Redesigning an antibody against a Methylobacterium DUF6894 domain-containing protein

The target, whose residues carry no prefix: MPRFHFNVYDGKANIDSDGTDFDTWEDARVGAICSIGYELMDDAKRIALGEEWRMEVTDDAGLVLLRLDFSMIALAP

The starting antibody Fv, numbered sequentially along its heavy (H:) and light (L:) chains: VH: QVQLKESGPGLVAPSQSLSITCTVSGFSLSDYRISWIRQPPGKGLEWLGVIFRSGITNYNSAFLSRLSISKDNSKSQVFLKMNSLQTDDTAIYYCVRMDKYDLDVWGAGTTVTVSS VL: DVLMTQTPLSLPVSLGDQASISCRSSQSSLHSYGHLFFEWYLQKPGQSPQLLIYKMSNRASGVPDRFSGSGSGTDFTLKINRVEAEDLGLYYCFQAIFFRYTFGGGTKLEIK

Folding the sequences together gives this model.
């Protein structure tokens, strides 16, 4: 079973040292998106405009396989 | 040191409302989700709802019409209100701290009996 | 609605036996990405439930290595290599699914 780590960078490094086993890479990629959804809902009041929020998905060797970025740009007051 | 303590009415008449207060200590409600879970006598655990750090709530669909969860971060209190109680709402009611998805610290629970 | 079907309902054992508990999510569209949100809990007699396994296979702090979790797709298994008296109680699987949380029906691990 492939294992992947979902590391979150939101002004500090939140390292997923244990990881999660998935049947396939495709499932892990979808899992990463779902995980971001939960994080954003919890942090909706804390995330400052213009702040970067990213997740890096790695294998057990630490190779970054996917980067997911979230940002907000206010265009009106 | 992390603790959650439920305080409820004990006995409630049918068709009345239930109010339970969960007082937390050792952590901030701005940092953790809180779930309400119940366990009827001799039965399994039933998730009722959650209040997220942001104050957004989500409820078990079976209770959506009669359940309300709220909190006061400054008082370290989470509130459960359930309307239209019936005898099958008799259970132990728990407030539970969540770290993301993990139900990591449980209150001791408060028993609520619904009877005439 | 998602159901977590847990089997068996009761599991009588002798101390030292290997025990196995199964859980299946009714939501097949989750595939294995649901592993991220899947957990096992133990409720010992007279106590509140406690976390055993998180993210399908990771042992919580203080949980002995005789406990192991595994799974594939939407099928999950908890194994206890050699059952000890302190392992007796009610076991629950648990999964967060689209901002809702669901318990399995429970399995009572008890002495024959």
């Amino acid at each position: 079973m492939p294992r992947f780590h979902f590391n979150v960078y939101d002004g500090k490094a939140n390292i997923d040292s244990d990881g999660t086993d998935f049947d396939t890479w495709e499932d892990a990629r979808v899992g990463a998106i779902c995980s971001i959804g939960y994080e954003l809902m919890d942090d909706a009041k804390r995330i400052a405009l213009g702040e970067e929020w990213r997740m890096e998905v790695t294998d057990d060797a630490g190779l970054v396989l996917l980067r997911l970025d979230f940002s907000m740009i206010a265009l009106a007051p | 040191q992390v603790q959650l303590k439920e305080s409820g009415p004990g006995l409630v008449a049918p068709s009345q409302s239930l109010s339970i207060t969960c007082t937390v200590s050792g952590f901030s409600l701005s940092d953790y989700r809180i779930s309400w879970i119940r366990q009827p006598p001799g039965k399994g655990l039933e998730w009722l709802g959650v209040i997220f750090r942001s104050g957004i709530t989500n409820y078990n669909s079976a209770f959506l019409s009669r359940l309300s969860i709220s909190k006061d971060n400054s008082k370290s209190q989470v509130f459960l209100k359930m309307n239209s109680l019936q005898t099958d709402d008799t259970a132990i009611y728990y407030c539970v701290r969540m770290d993301k998805y993990d139900l990591d610290v449980w209150g001791a629970g408060t028993t609520v009996t619904v009877s005439s | 609605d998602v159901l977590m079907t847990q089997t068996p309902l009761s599991l009588p054992v002798s101390l030292g036996d290997q025990a196995s508990i199964s859980c299946r999510s009714s939501q097949s569209s989750l595939h294995s990405y649901g592993h991220l949100f899947f957990e096992w809990y133990l409720q010992k007699p007279g106590q509140s439930p406690q976390l055993l396994i998180y993210k399908m296979s990771n042992r919580a702090s203080g949980v002995p290595d005789r406990f192991s979790g595994s799974g594939s797709g939407t099928d999950f298994t908890l194994k206890i290599n050699r059952v000890e008296a302190e392992d007796l109680g009610l076991y629950y699987c648990f999964q967060a699914i689209f901002f809702r949380y669901t318990f399995g029906g429970g399995t009572k691990l008890e002495i024959k």

Every structure here is predicted, and every verdict on binding is computed from those structures rather than measured.

1. L:Ser32, in CDR-L1, lies against target Asp23 and Asp27, hydrogen bonding to the backbone of the first and to Asp27. Does swapping L:Ser32 to Arg compromise predicted binding? No, it roughly matches the starting design, which remains the incumbent. Arginine makes a salt bridge with Asp27 but lets go of Asp23, probably an even trade.

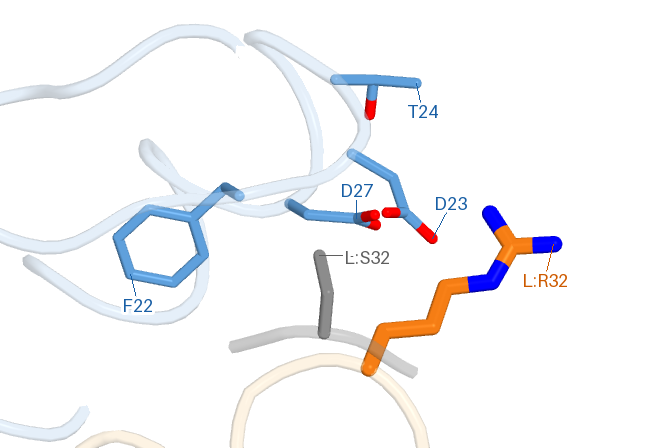
L:Ser32 to Arg, with the old side chain in gray, the new one in orange and target residues, including Asp23 and Asp27, in blue. These views use one predicted model apiece and draw its polar contacts as dashes; the text goes by what most predictions agree on, which may be fewer bonds.

2. L:Phe37, in the same loop, rests on helical Cys34 and Tyr38. Is L:Phe37 to Gln something I'd regret ordering? Probably; predicted binding gets worse. The variant finds no reliable pose, so we can only infer that a polar amide is a poor substitute for a ring on this nonpolar patch.

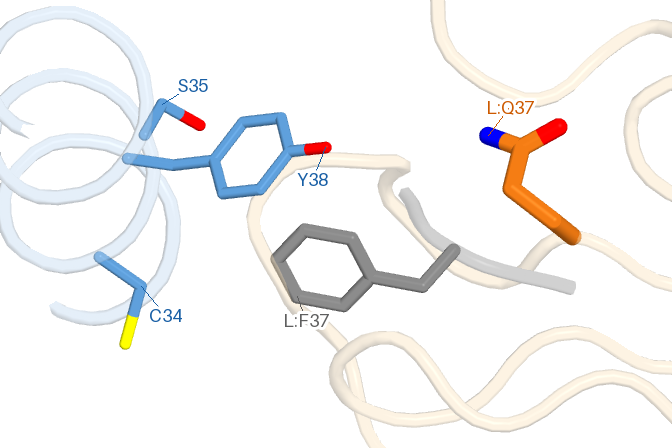
L:Phe37 to Gln, with target Cys34, Ser35 and Tyr38.

3. L:Tyr33 covers Val30, Gly31 and Cys34 on that helix. L:Tyr33 to Trp: keep or toss? Either, as modelled binding hardly moves, so tyrosine stays. Tryptophan reaches Phe22 and holds Val30 and Cys34 but leaves Gly31. Both rings seem to serve about equally.

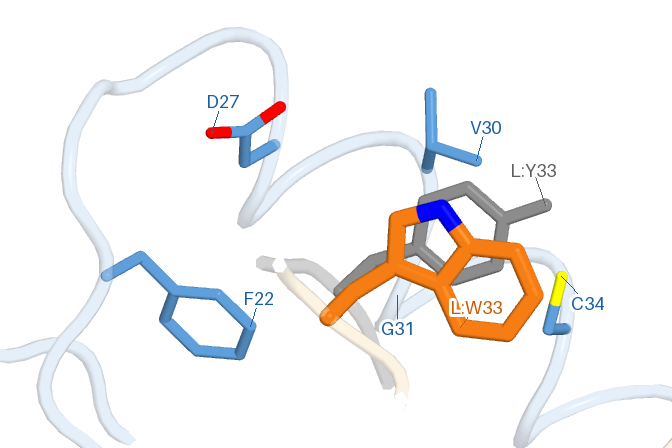
L:Tyr33 to Trp, with target Phe22, Val30, Gly31 and Cys34.

4. H:Arg53, in CDR-H2, presses on Asp42 and forms salt bridges with it and Asp43, but also sits near positively charged Arg46. True or false: H:Arg53 to Lys strengthens predicted binding. True, and this becomes the incumbent. Lysine stays against Asp42 and hydrogen bonds to it through its own backbone. Both salt bridges are absent from this model, but so is the close approach to Arg46. A smaller cation may suit this acidic spot with less repulsion.

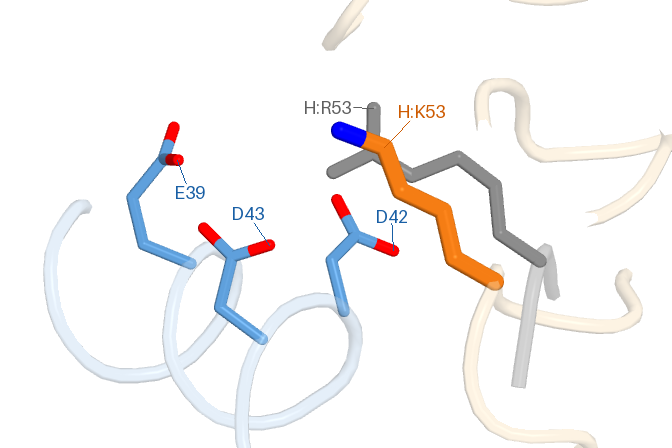
H:Arg53 to Lys, with target Glu39, Asp42 and Asp43.

5. L:Leu36, in CDR-L1, nestles against Phe6, Thr20 and Phe22. Does L:Leu36 to Met compromise binding? No, it is a predicted improvement, and we carry it forward. Methionine keeps those partners and adds Gly31 and Ser35, while the L:Ile97 backbone gains a hydrogen bond to Tyr38. A slender, flexible chain probably threads further into this recess than a branched one.

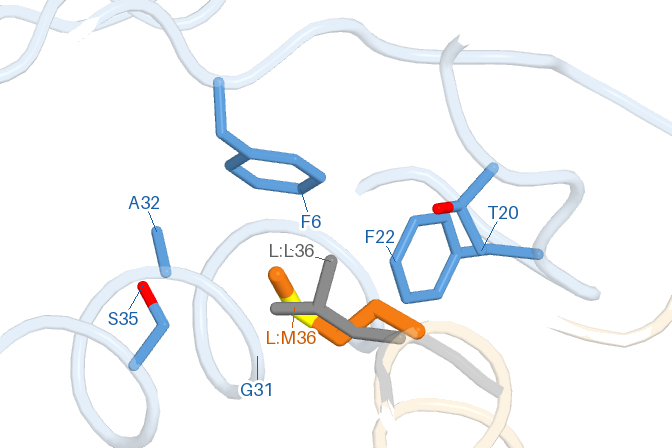
L:Leu36 to Met, with target Phe6, Thr20, Phe22, Gly31 and Ser35.

6. In CDR-L1, L:His31 grazes Asp27, L:Ser32 contacts Phe22, Asp23 and Asp27, and L:His35 hydrogen bonds to the Asp21 backbone. Would I regret ordering L:His31 to Tyr, L:Ser32 to Asp and L:His35 to Lys together? Very likely; predicted binding is far worse, and no dependable pose emerges. Placing an aspartate beside two target aspartates could cause repulsion, but no swap can be singled out.

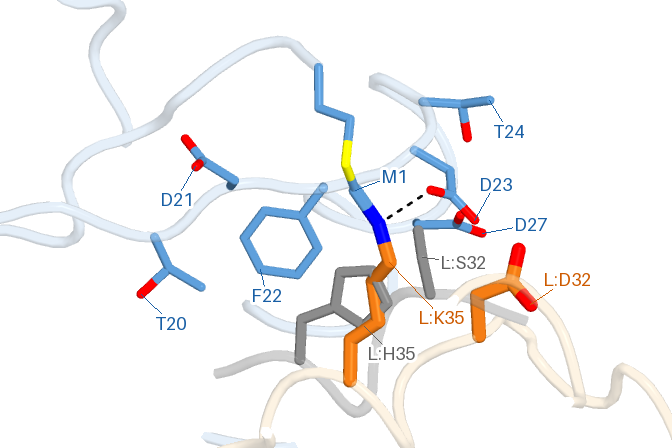
L:Ser32 to Asp and L:His35 to Lys, with target Asp21, Phe22, Asp23 and Asp27.

7. L:Gly34, also in CDR-L1, has no lasting contact with the target. L:Gly34 to Leu: keep or toss? Toss; computed binding falls sharply. Leucine finds no partner either, while H:Ser54 loses its backbone hydrogen bond with Asp42, and L:Arg100 and L:Tyr101 lose Tyr38. Local contacts don't explain this. Perhaps the loop needs a backbone shape that glycine adopts most easily.

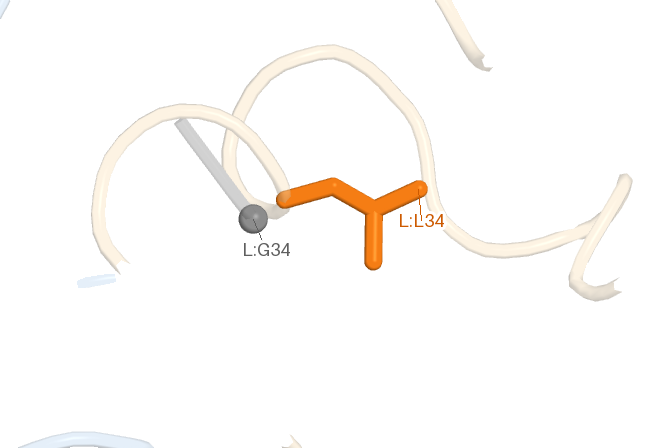
L:Gly34 to Leu, with no target residue near enough to draw.

8. H:Lys100, in CDR-H3, pairs with Glu39, L:Met36 fills its recess, and the backbone of L:Arg100, in CDR-L3, hydrogen bonds to Tyr38. True or false: combining H:Lys100 to Ser, L:Met36 to Leu and L:Arg100 to Ser strengthens predicted binding. False; it gets weaker. The Glu39 salt bridge vanishes, leucine falls short of Ser35, and L:Ser100 only brushes Tyr38. Undoing the helpful methionine swap plausibly contributes, as may removing two positive charges near an acidic surface.

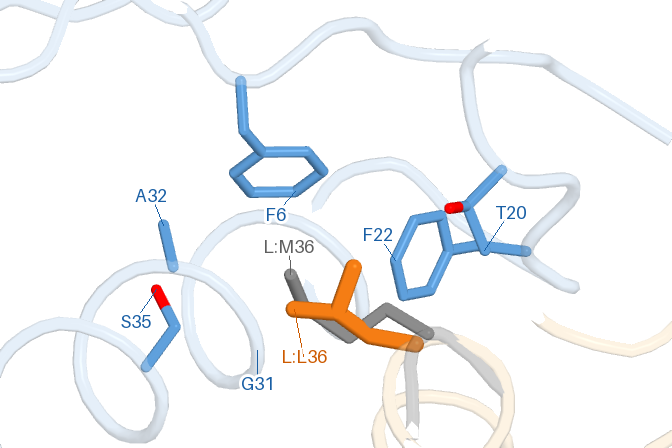
L:Met36 to Leu, with target Phe6, Thr20, Phe22, Gly31 and Ser35.

9. The incumbent's L:Met36 still touches Phe6, Thr20, Phe22, Gly31 and Ser35. Does L:Met36 to Tyr compromise predicted binding? Yes, severely, and the model cannot place the variant with confidence. A recess that accepts leucine and prefers methionine probably lacks room for a rigid ring.

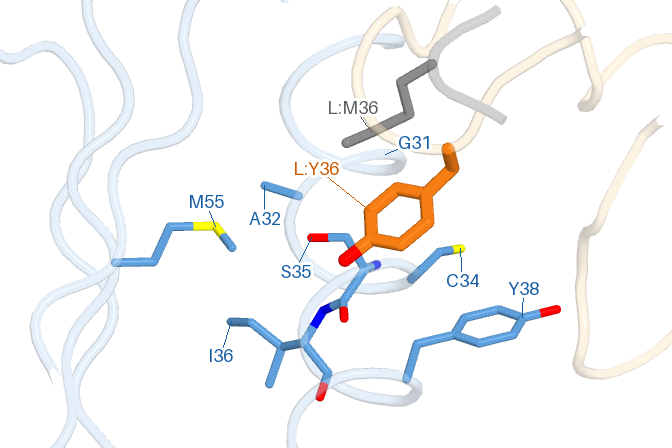
L:Met36 to Tyr, with the variant laid onto the earlier design's pose near target Gly31, Cys34, Ser35 and Tyr38.

10. L:His35 bonds to the Asp21 backbone, while in CDR-L3, L:Ile97 bonds through its backbone to Tyr38 and L:Tyr101 leans on that same residue. Is the set of L:His35 to Lys, L:Ile97 to Val and L:Tyr101 to Leu something I'd regret ordering? Not really; expected binding is about unchanged, and the incumbent stands. Lysine keeps the Asp21 bond, touches Thr20 and Phe22, and adds a salt bridge with Asp23. Leucine still meets Tyr38, but valine loses it, and L:Ser32 loses some contacts. Gains and losses may cancel.

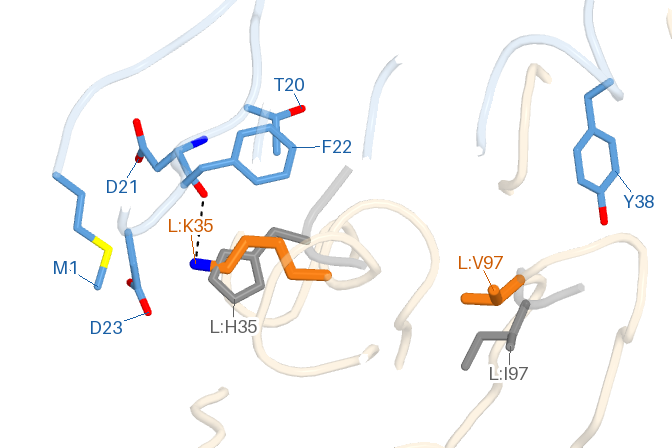
L:His35 to Lys and L:Ile97 to Val, with target Asp21, Phe22, Asp23 and Tyr38.

11. H:Arg33, in CDR-H1, lies against Tyr38 and Asp42 and forms a salt bridge with the latter. H:Arg33 to Lys: keep or toss? Toss; modelled binding worsens. The bridge survives, but the close packing goes, and H:Phe52, H:Lys53 and H:Ser54 each lose a contact. A new bridge from H:Asp31 to Arg46 does not make up for it. Arginine's broad, flat tip seems to matter here beyond its charge.

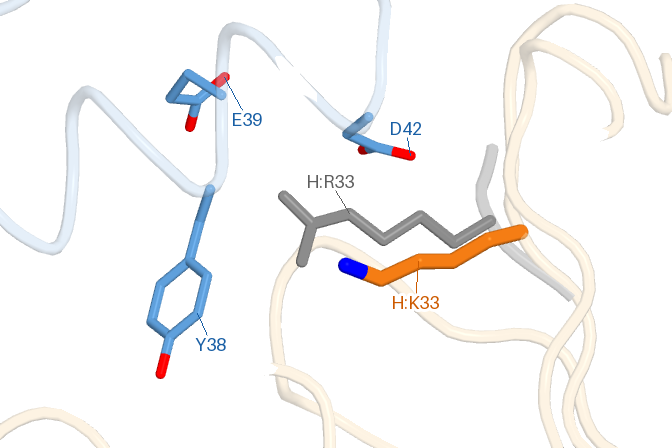
H:Arg33 to Lys, with target Tyr38, Glu39 and Asp42.

12. L:His35 holds the Asp21 backbone, L:Asn58 in CDR-L2 hydrogen bonds to Arg3 and the Gly19 backbone, and L:Ala96 in CDR-L3 touches Tyr38. True or false: L:His35 to Lys, L:Asn58 to Ile and L:Ala96 to Ser together strengthen predicted binding. True, and all three enter the incumbent. Lysine pairs with Asp23, the serine backbone bonds to Tyr38, and isoleucine merely skims Gly19. Elsewhere, H:Asp31 pairs with Lys12 and H:Arg33 bonds to the Tyr38 backbone, while L:Ser32 slips off Phe22 and Asp23. The new polar contacts may outweigh the losses, but no one swap earns the credit: the same lysine also featured in a tie and a steep decline.

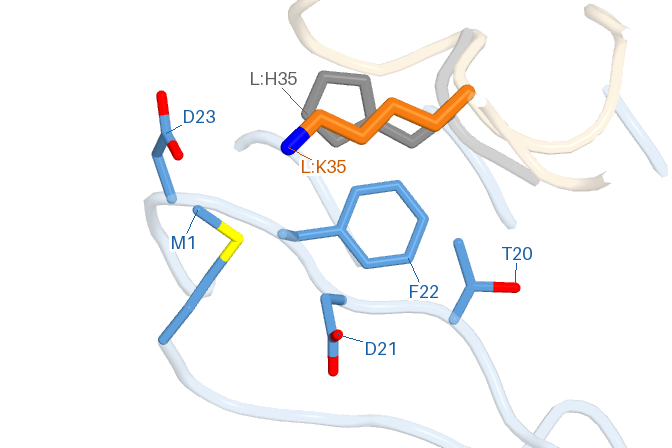
L:His35 to Lys, with target Thr20, Asp21, Phe22 and Asp23.

13. H:Ile56, in CDR-H2, sits on Met41. Does H:Ile56 to Val compromise binding? No, it is predicted to roughly match the incumbent, which keeps isoleucine. Valine still reaches Met41, so the extra carbon apparently adds little.

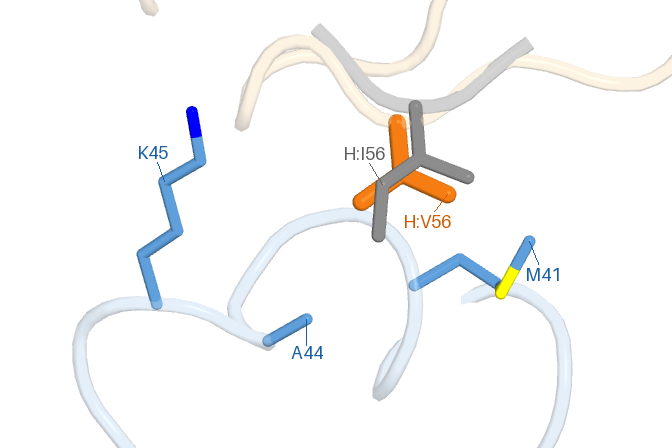
H:Ile56 to Val, with target Met41, Ala44 and Lys45.

14. H:Ser54, in the same loop, tucks against Asp42 and hydrogen bonds to the backbones of Met41 and Asp42. Would I regret ordering H:Ser54 to Trp? Very likely; predicted binding is much worse. Tryptophan keeps the Met41 bond and meets Ala44 and Lys45, but leaves Asp42. H:Asp31 loses Lys12, and H:Arg33 and H:Phe52 each lose a contact with Tyr38. The bulky ring probably pushes the heavy chain out of its seat.

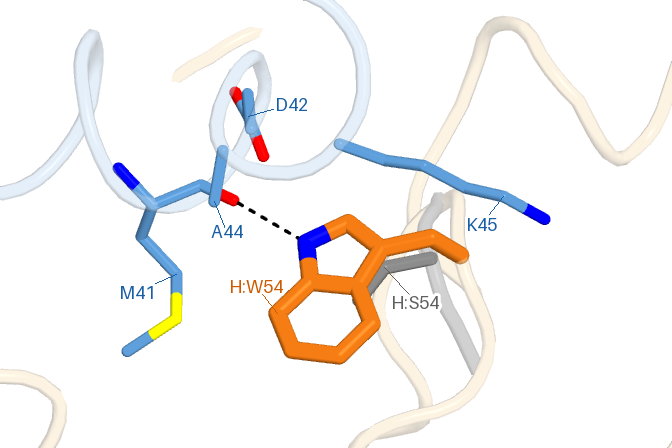
H:Ser54 to Trp, with the old binder laid onto the new pose beside target Met41, Asp42, Ala44 and Lys45.

15. H:Lys53 now makes a salt bridge with Asp42, alongside its packing and backbone hydrogen bond. H:Lys53 to Tyr: keep or toss? Toss; computed binding drops steeply, with no trustworthy pose. Arginine and lysine both offer this acidic patch a positive charge on a flexible chain, and tyrosine presumably suffers for offering neither.

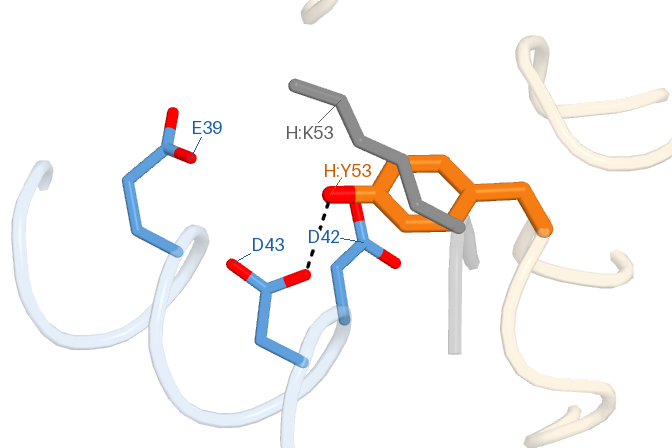
H:Lys53 to Tyr, with target Glu39, Asp42 and Asp43.

The best design overall is variant 12, carrying H:Arg53 to Lys, L:His35 to Lys, L:Leu36 to Met, L:Asn58 to Ile and L:Ala96 to Ser. It is predicted to bind far better than the start, with moderate confidence in the modelled interface.

Its sequence: VH: QVQLKESGPGLVAPSQSLSITCTVSGFSLSDYRISWIRQPPGKGLEWLGVIFKSGITNYNSAFLSRLSISKDNSKSQVFLKMNSLQTDDTAIYYCVRMDKYDLDVWGAGTTVTVSS VL: DVLMTQTPLSLPVSLGDQASISCRSSQSSLHSYGKMFFEWYLQKPGQSPQLLIYKMSIRASGVPDRFSGSGSGTDFTLKINRVEAEDLGLYYCFQSIFFRYTFGGGTKLEIK

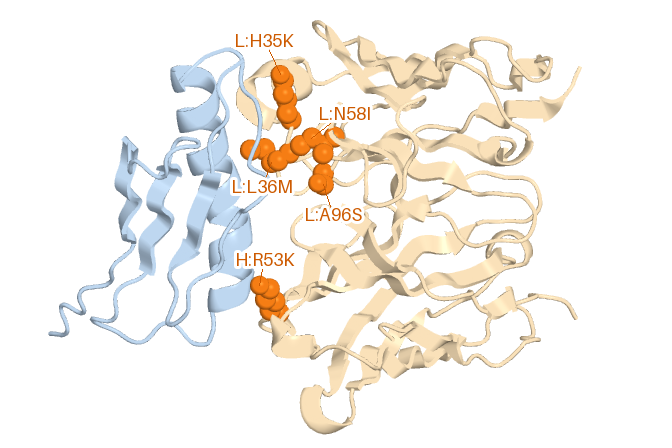
The whole final complex, with the target in pale blue, the binder in pale orange and side chains that differ from the start as orange spheres.

So what does this target want? The predictions favor nonpolar cover for its helical face: aromatic rings at L:33 and L:37, as well as flexible methionine at L:36 beside Phe6 and Phe22. H:Phe52, H:Tyr101 and L:Phe99, never varied, also gather around Tyr38, and either isoleucine or valine at H:56 covers Met41.

Around that core, the models favor positive charges facing the target's acids: arginine at H:33 and lysine at H:53, both for Asp42. The best design also pairs H:Lys100 with Glu39, L:Lys35 with Asp23 and L:Lys55 with Asp16, though none is tested alone. The predictions favor keeping H:Ser54 and L:Gly34 small, and avoiding tyrosine at L:36 or H:53, glutamine at L:37 and, more tentatively, an acid at L:32.